Binding porphobilinogen deaminase with a minibinder

The surface this binder covers on porphobilinogen deaminase from Clostridia is a spread of loops and helices, rich in arginine and lysine, with a hydrophobic patch of phenylalanine, leucine, valine and isoleucine. The 75-residue minibinder meets it with four strands, their connecting loops and a helix.

Target sequence: MKRRLRAGTRGSKLARRQTAWVIARIREKYPELEIEEVIISTKGDRDRSPFSQLVRGGDIGLFTKELEKALLKGEIDLAVHSLKDLPVVLPQGLILGAVPERAVPFDAVVTREGVRLADLPPGSRLGTSSLRRSAQIRYHYPDLSFVDLRGNLDTRIRKLQRGEVDAVILAAAGLMRLGYKENDYALLPPDLCLPAPGQGALAVEIRSDDHLLRDICCDVLDDYRSRQAVTAERALLQELGGGCRLPLGAYACIEGDDLLLRGAVASPDGSRLLQGQAAGAAGRPLEVGRSLAKILIEKGAKEILAGE

Starting binder: MNLSVDIEEFTEDDIDYIQVSLFDGEREIITVDFKPSGEVVDVDGNAKDFPASDPLVQEFAAWVERRFDVKVTLN

Predicted starting complex, target first:
């Protein structure tokens, strides 16, 4: 009975499920640890409005930046993220304590009738605000119409069901973590749409000087193959400009001691697609990511990302 | 009516959003999406059953404005 751990979480349904999964893994091996899930409100509700009393669940959760501030202040001890949402460069004093075994990294299509993307009629409306998704799909399916669609996973599915769009594109890992079944969606082939760097992976962020949590993360949470793969993907993103709004797909996998990284950069209008791959040692993922970045830059990736 | 309010956060393309929704059972009445800065980026809902003129919609929007310090434009 040494220490009570505080796991900071964002308030979303998905984030709470991801955090609960991490807590459960720690409790399985360290059942004597007290672990508390913490949602810290950034604004108090001073109004005792009837609407405030109707709020299901807790207060507003913390975003990535607020979670990182809470980590540095010692208000929480660990934070669980979807890795694709985490900045490539972490704040000083924080580290990526674990990357658990990666879930399915690919995107999926959800339609009202459960058809595949290839089976959609010409002129069908695809809902996404992601340039990565729309640029890659438009390159292959120029006859589809793209509609900006915002909201969390459940909101986007509700908009689909209301007929605002004919299909939505979502991360398969998010669907699975929220309990959607395989017949509720169709996976997109990676040749059609490479995922976002780090998609499908969780990230456990901790203070760099927290040696107990570093040991726990290493012992029960971190997956070497997943960590090395997403490290290569994120190195590619960093070398190409580092912005999360890049229409960039990346997917790495490891076979034995070899890491293969695939990358795709598409113009926002879908008229140009640059693809490449690089291979190297799984122990040197940063080098593989940087090598692919060089290949794509030589093919003109910087010009495409600048909108030319 | 069986009213409830959901407050959710999500990140898309490294931009953080707050989503606040009013429901009647499983039926969405109105949803407001905004950035932590206070910028409202979407107001959506069931305008057929709950138009912008509906007092419930207006009261909810005013509550969101007070609770989160944002400006909500209905329509």
């Amino acid at each position: 009975m040494k220490r009570r751990l505080r796991a900071g979480t964002r308030g979303s349904k998905l984030a709470r499920r991801q955090t609960a999964w991490v807590i459960a893994r720690i409790r399985e091996k360290y059942p004597e640890l007290e672990i508390e899930e913490v949602i810290i409100s950034t604004k108090g509700d001073r109004d005792r409005s009837p609407f405030s009393q109707l709020v299901r669940g807790g207060d507003i959760g913390l975003f990535t930046k607020e979670l990182e501030k809470a980590l540095l202040k010692g208000e929480i001890d660990l934070a669980v993220h979807s890795l694709k949402d985490l900045p490539v460069v972490l704040p000083q004093g924080l580290i990526l304590g674990a990357v658990p075994e990666r879930a399915v990294p690919f995107d999926a299509v959800v339609t009202r009738e459960g058809v595949r993307l290839a089976d959609l009629p010409p002129g069908s409306r695809l809902g996404t605000s992601s340039l990565r998704r729309s640029a890659q799909i438009r390159y292959h399916y120029p006859d589809l119409s793209f509609v900006d669609l915002r909201g969390n996973l459940d909101t986007r599915i509700r908009k689909l069901q209301r007929g605002e769009v004919d299909a939505v594109i979502l991360a398969a890992a998010g669907l699975m973590r929220l309990g959607y079944k395989e017949n509720d969606y169709a996976l997109l082939p990676p040749d059609l749409c490479l995922p976002a760097p780090g998609q499908g992976a969780l990230a456990v962020e901790i203070r760099s000087d927290d040696h107990l949590l570093r040991d726990i993360c290493c012992d029960v949470l971190d997956d070497y193959r997943s960590r090395q793969a997403v490290t290569a993907e994120r190195a590619l993103l960093q070398e190409l400009g580092g912005g999360c709004r890049l229409p960039l797909g990346a997917y790495a996998c490891i076979e034995g001691d070899d890491l293969l990284l695939r990358g795709a950069v598409a113009s926002p209008d879908g008229s140009r697609l640059l693809q490449g791959q690089a291979a190297g040692a799984a122990g040197r993922p940063l080098e593989v990511g940087r090598s692919l970045a060089k290949i794509l830059i030589e093919k003109g990736a910087k010009e495409i990302l600048a909108g030319e | 009516m069986n009213l409830s309010v959901d407050i959710e956060e999500f990140t898309e393309d490294d931009i953080d959003y707050i989503q606040v929704s009013l429901f009647d059972g499983e039926r969405e009445i109105i949803t407001v999406d905004f950035k932590p800065s206070g910028e409202v980026v979407d107001v959506d809902g069931n305008a057929k059953d709950f138009p912008a003129s509906d007092p419930l919609v207006q009261e909810f929007a005013a509550w969101v404005e007070r609770r989160f310090d944002v400006k909500v434009t209905l329509n």

At the start, binder V5, L22, L56, F60 and W63 gather around target F51, while binder I7, I18, P36 and F68 cover target I60 and F63 between them. Acidic binder residues, including E12, E28 and D44, pair with the target's positive charges.

However plausible they seem, all the structures and binding effects here are computed, not measured. Each candidate is compared with the parent sequence from which it is made, the best design up to that point.

1. Q: Do E12Y and Y17V together do anything to binding at all? A: Yes, they are predicted to weaken it. In the parent sequence, binder E12 on the first strand forms a salt bridge with target R156, and binder Y17 on the second hydrogen-bonds to target R150. The candidate has no reliable placement on the target. Losing the charge or the hydroxyl could each matter, but the pair does not separate them. The starting design stays.

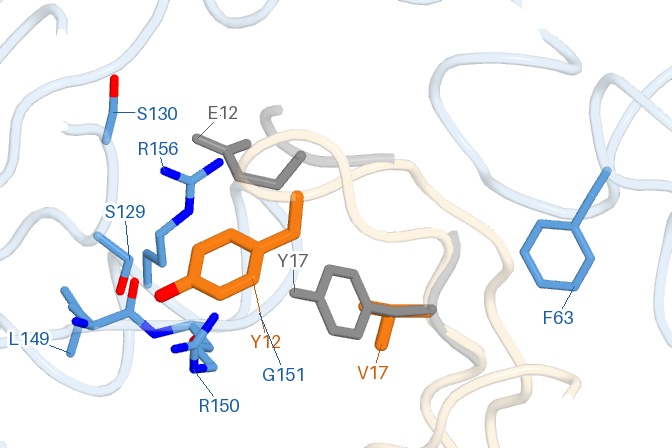
E12Y and Y17V, laid onto the earlier design's pose near target R150 and R156, with old side chains gray, new ones orange and target residues blue. Each close-up shows one of several predicted models, with close polar atoms joined by dashes; the text goes by what most predictions agree on, which may be fewer bonds.

2. Q: We need a binder at least as good as the parent sequence. Does F10S with Q19H clear that bar? A: No, its predicted binding falls short. Binder F10 on the first strand rests against target G151 and N152, and binder Q19 on the second touches and hydrogen-bonds to target T155. Serine offers less surface and histidine a different bonding geometry, so either may be responsible, though the new contacts are uncertain. Neither replacement is kept.

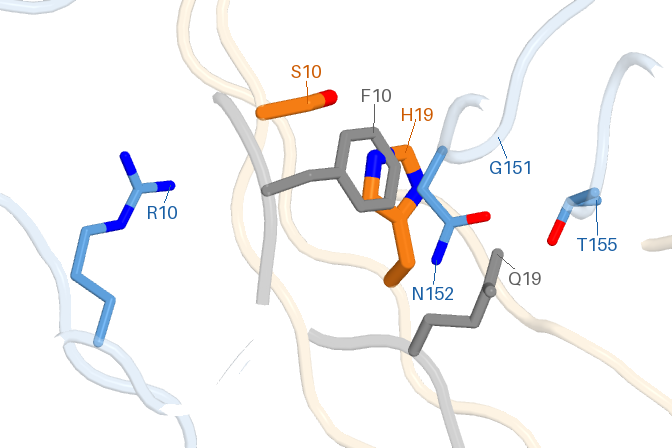
F10S and Q19H beside target R10, G151, N152 and T155.

3. Q: As we decide what to keep, should the R67D candidate bind worse than the parent sequence? A: Yes, it is expected to bind worse. From the binder's helix, R67 hydrogen-bonds to the backbone of target K43 and forms a salt bridge with target D59. No dependable pose emerges for the candidate, but aspartate is shorter and oppositely charged, so it probably supports neither interaction. R67 stays.

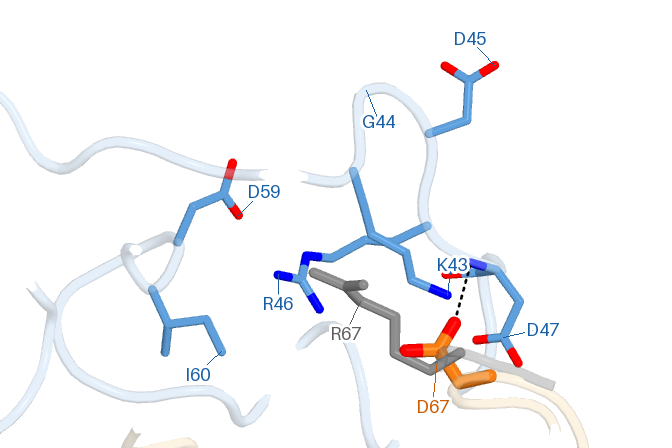
R67D with target K43, D47 and D59.

4. Q: With E8Y and F10E, is binding tightened or loosened? A: Loosened, by the look of the prediction. On the binder's first strand, E8 only grazes target G11, S12, K13 and N152, while F10 lies against target G151 and N152. Where the new side chains settle is unclear. Both candidates lacking F10 fare worse, which suggests that its ring is useful, but each carries a second replacement. The parent sequence stands.

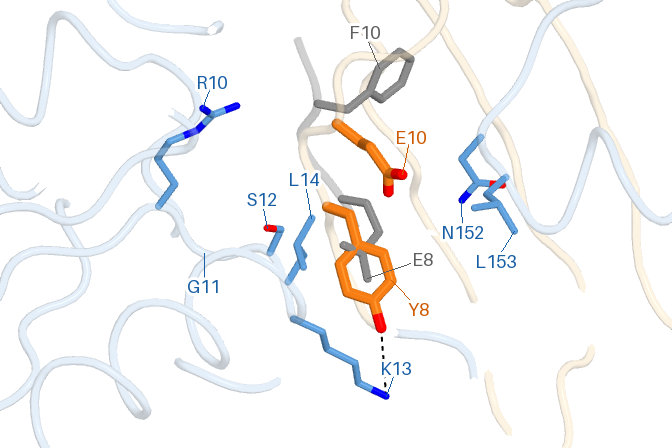
E8Y and F10E near target G11, S12, K13 and N152.

5. Q: Does E12D make any difference to binding? A: Yes, it weakens the computed binding. Aspartate keeps the charge with which binder E12 pairs with target R156, but is one methylene shorter. The candidate cannot be positioned with confidence, so we can only infer that the salt bridge needs glutamate's reach as well as its charge. E12 is retained.

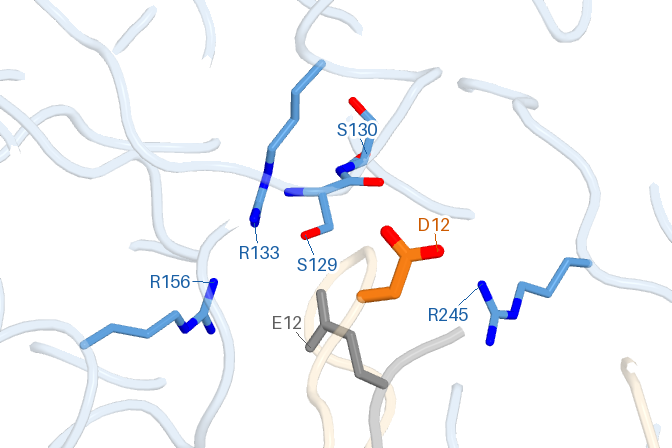
E12D with target S129, S130 and R156.

6. Q: Is the V5I candidate at least as good as the parent sequence? A: Yes, it about matches it in predicted binding. At this first-strand position, valine and isoleucine both nestle against target F51, L54 and V55, and both make backbone hydrogen bonds with target L54 and R56. Binder W63 gains contact with target V55. The patch seems to accept the extra carbon without rewarding it, so V5 stays.

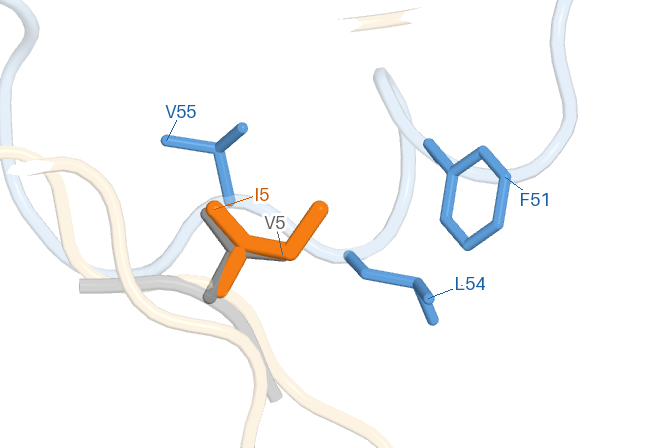
V5I against target F51, L54 and V55.

7. Q: Should we expect D42S to bind worse than the parent sequence? A: Yes, the prediction is worse. Binder D42, on the fourth strand, hardly reaches target K159, and the candidate's pose is unresolved, so the contacts do not explain the result. A negative charge near that lysine may help even without close contact. The replacement is dropped.

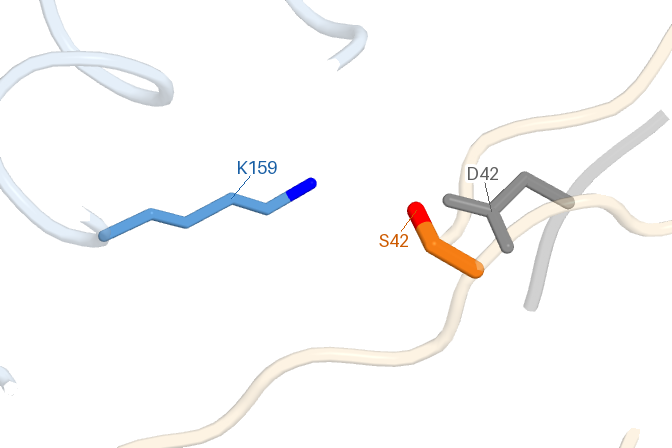
D42S near target K159.

8. Q: Does E8D tighten binding or loosen it? A: It tightens it, as modelled. Where binder E8 merely brushes the target, D8 sits against target S12 and K13 and hydrogen-bonds to the K13 backbone and to target N152. Binder E9 and D16 also gain salt bridges to target R10. Binder E9 trades contact with target I60 and G61 for S12, and binder S4 loses its hydrogen bond to target R56. The shorter chain appears to hold its carboxylate just where the target offers hydrogen-bond donors. E8D enters the parent sequence.

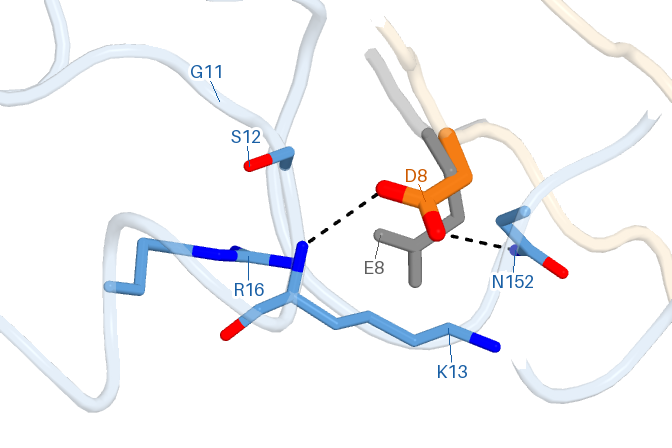
E8D among target S12, K13 and N152.

9. Q: Does D14F do anything to binding? A: Yes, it is predicted to strengthen it. In a binder loop, D14 touches target C244, and F14 keeps that contact while extending to target D85. The ring probably covers more surface, and removing a negative charge near the target's aspartate may help too. D14F is carried forward alongside E8D.

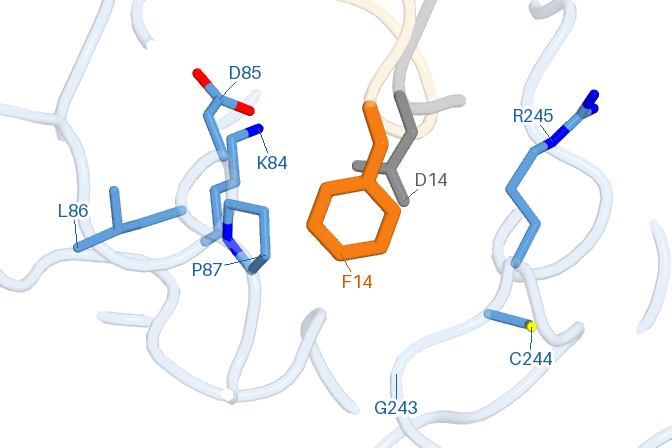
D14F with target D85, L86, C244 and R245.

10. Q: The updated parent sequence sets the bar. Does D8Q with E12S clear it? A: No, its predicted binding falls far short. Binder Q8 still hydrogen-bonds to target N152 but loses target S12 and the K13 backbone. Binder S12 makes no lasting contact, so the salt bridge to target R156 is gone. Binder E9 also loses packing against target G11 and S12, and binder D16 its bridge to target R10, although binder S4 regains its bond to target R56. Removing two well-placed acids is the likely cost, in unknown shares. Both replacements are discarded.

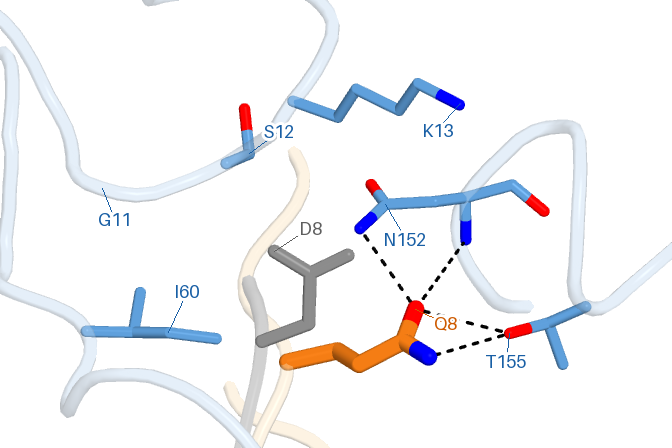
D8Q beside target S12, K13 and N152.

11. Q: Should a candidate with E12H and E59Y bind worse than the parent sequence? A: Yes, its computed binding is worse. Binder H12 touches target S129 and S130 and hydrogen-bonds to the S129 backbone, in place of the salt bridge to target R156. On the binder's helix, Y59 leans on target F51 as E59 does, and elsewhere binder I7 gains contact with target D59. Given the E12D result, the lost bridge is the likelier cause, but the tyrosine is not tested alone. Neither is kept.

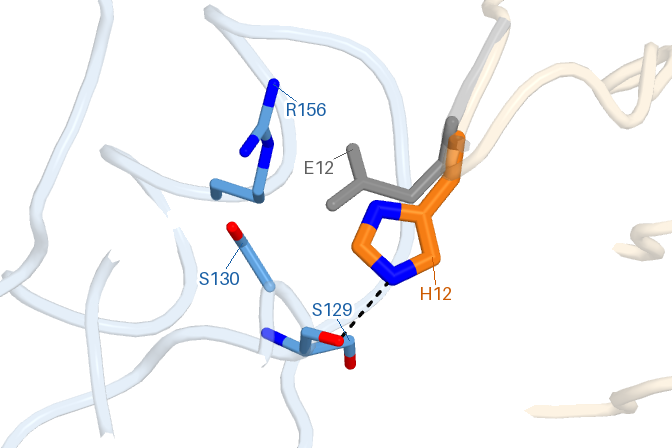
E12H with target S129, S130 and R156.

12. Q: With E59D, is binding tightened or loosened? A: Seemingly neither, in the prediction. This binder helix position touches target F51 whether it holds glutamate or aspartate. Unlike binder E12, it has no salt bridge to the target to preserve, which may be why shortening it matters little. E59 remains.

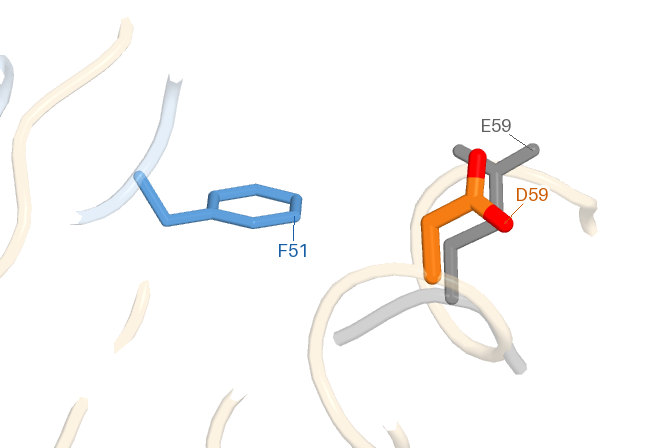
E59D next to target F51.

13. Q: Does S4V affect binding at all? A: Not really, it is predicted to be neutral. Serine and valine both lie against target R56 from the binder's first strand. Binder F14 picks up contact with target L86, and binder I15 with target R245, to no evident benefit. Either small side chain seems adequate, and the parent sequence keeps S4.

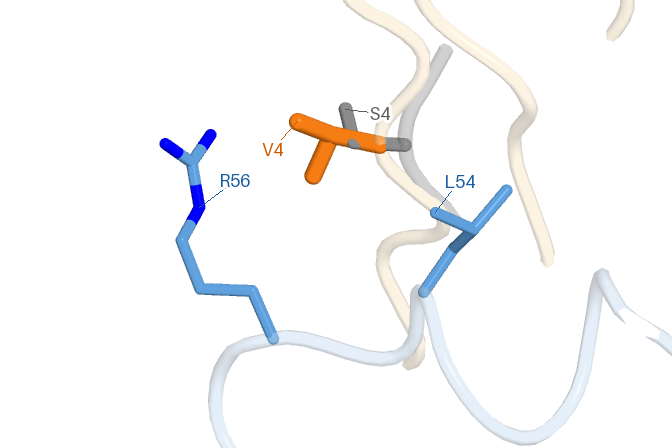
S4V beside target L54 and R56.

14. Q: Does E9T with D33I at least equal the parent sequence? A: Yes, and it far surpasses it in predicted binding. On the first strand, binder T9 keeps only the contact with target F63, giving up those of E9 with target R10, G11 and S12, including a salt bridge and a hydrogen bond. On the third strand, binder D33 scarcely meets target R150 and G151, whereas I33 packs against R150. Binder V41 also reaches that arginine as binder F10 leaves it, and binder Q19 shifts its packing from target T155 to N152. Isoleucine may suit the arginine's hydrocarbon stem, and threonine may relieve crowding among the binder's acids, but their contributions cannot be separated. Both enter the parent sequence.

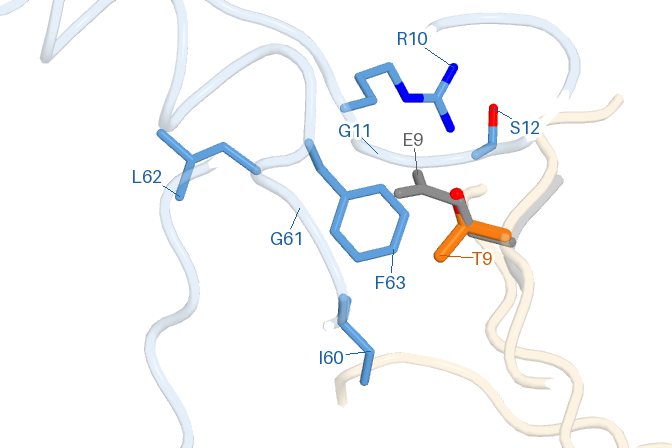
E9T with target R10, G11, S12 and F63.

15. Q: Should the D8R candidate bind worse than the parent sequence? A: Yes, far worse, according to the prediction. Binder R8 loses the aspartate's hold on target S12, K13 and N152 and puts a positive charge near target R56. Binder Q19 also stops packing against target N152. Lost hydrogen bonds and repulsion plausibly act together, so D8 stays.

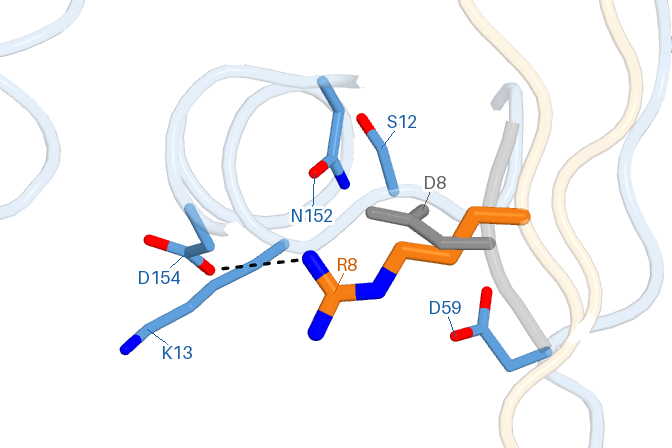
D8R near target S12, K13 and N152.

The best design overall is candidate 14, which carries E8D, E9T, D14F and D33I. It has a confidently modelled interface and is predicted to bind far better than the start.

Final binder: MNLSVDIDTFTEDFIDYIQVSLFDGEREIITVIFKPSGEVVDVDGNAKDFPASDPLVQEFAAWVERRFDVKVTLN

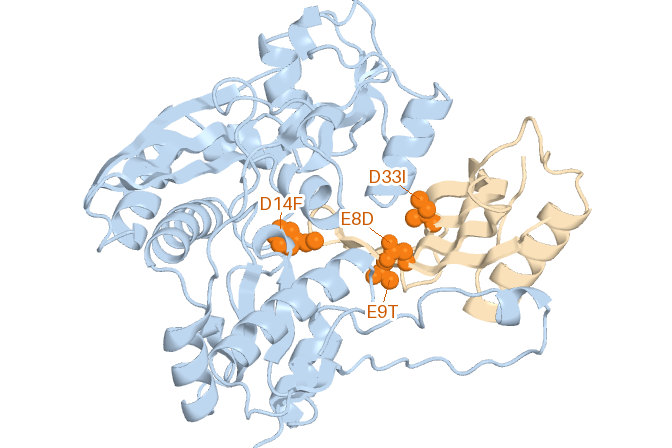
The whole final complex, with the target pale blue, the binder pale orange and the side chains that differ from the start as orange spheres.

What, then, does this target want? The predictions favor acids of particular lengths: aspartate at binder position 8 for the target's K13 backbone and N152, and glutamate at 12 for target R156. They favor phenylalanine at binder position 14, against target D85 and C244, and threonine at 9 together with isoleucine at 33, against target F63 and R150. Hydrophobic binder residues, including V5, I7, I18, F60 and W63, cover target F51, V55, I60 and F63, though most go untested.

Binder positions 4, 5 and 59 tolerate the modest replacements tried. The predictions disfavor arginine at 8, shortening E12, replacing D42 with serine and reversing the charge of R67, although that arginine shows no target contact in the final complex. Evidence for keeping binder F10, Y17 and Q19 comes only from paired replacements. On this positively charged surface, the predictions favor an acid where it reaches a partner, and nonpolar packing in some of the places where it does not.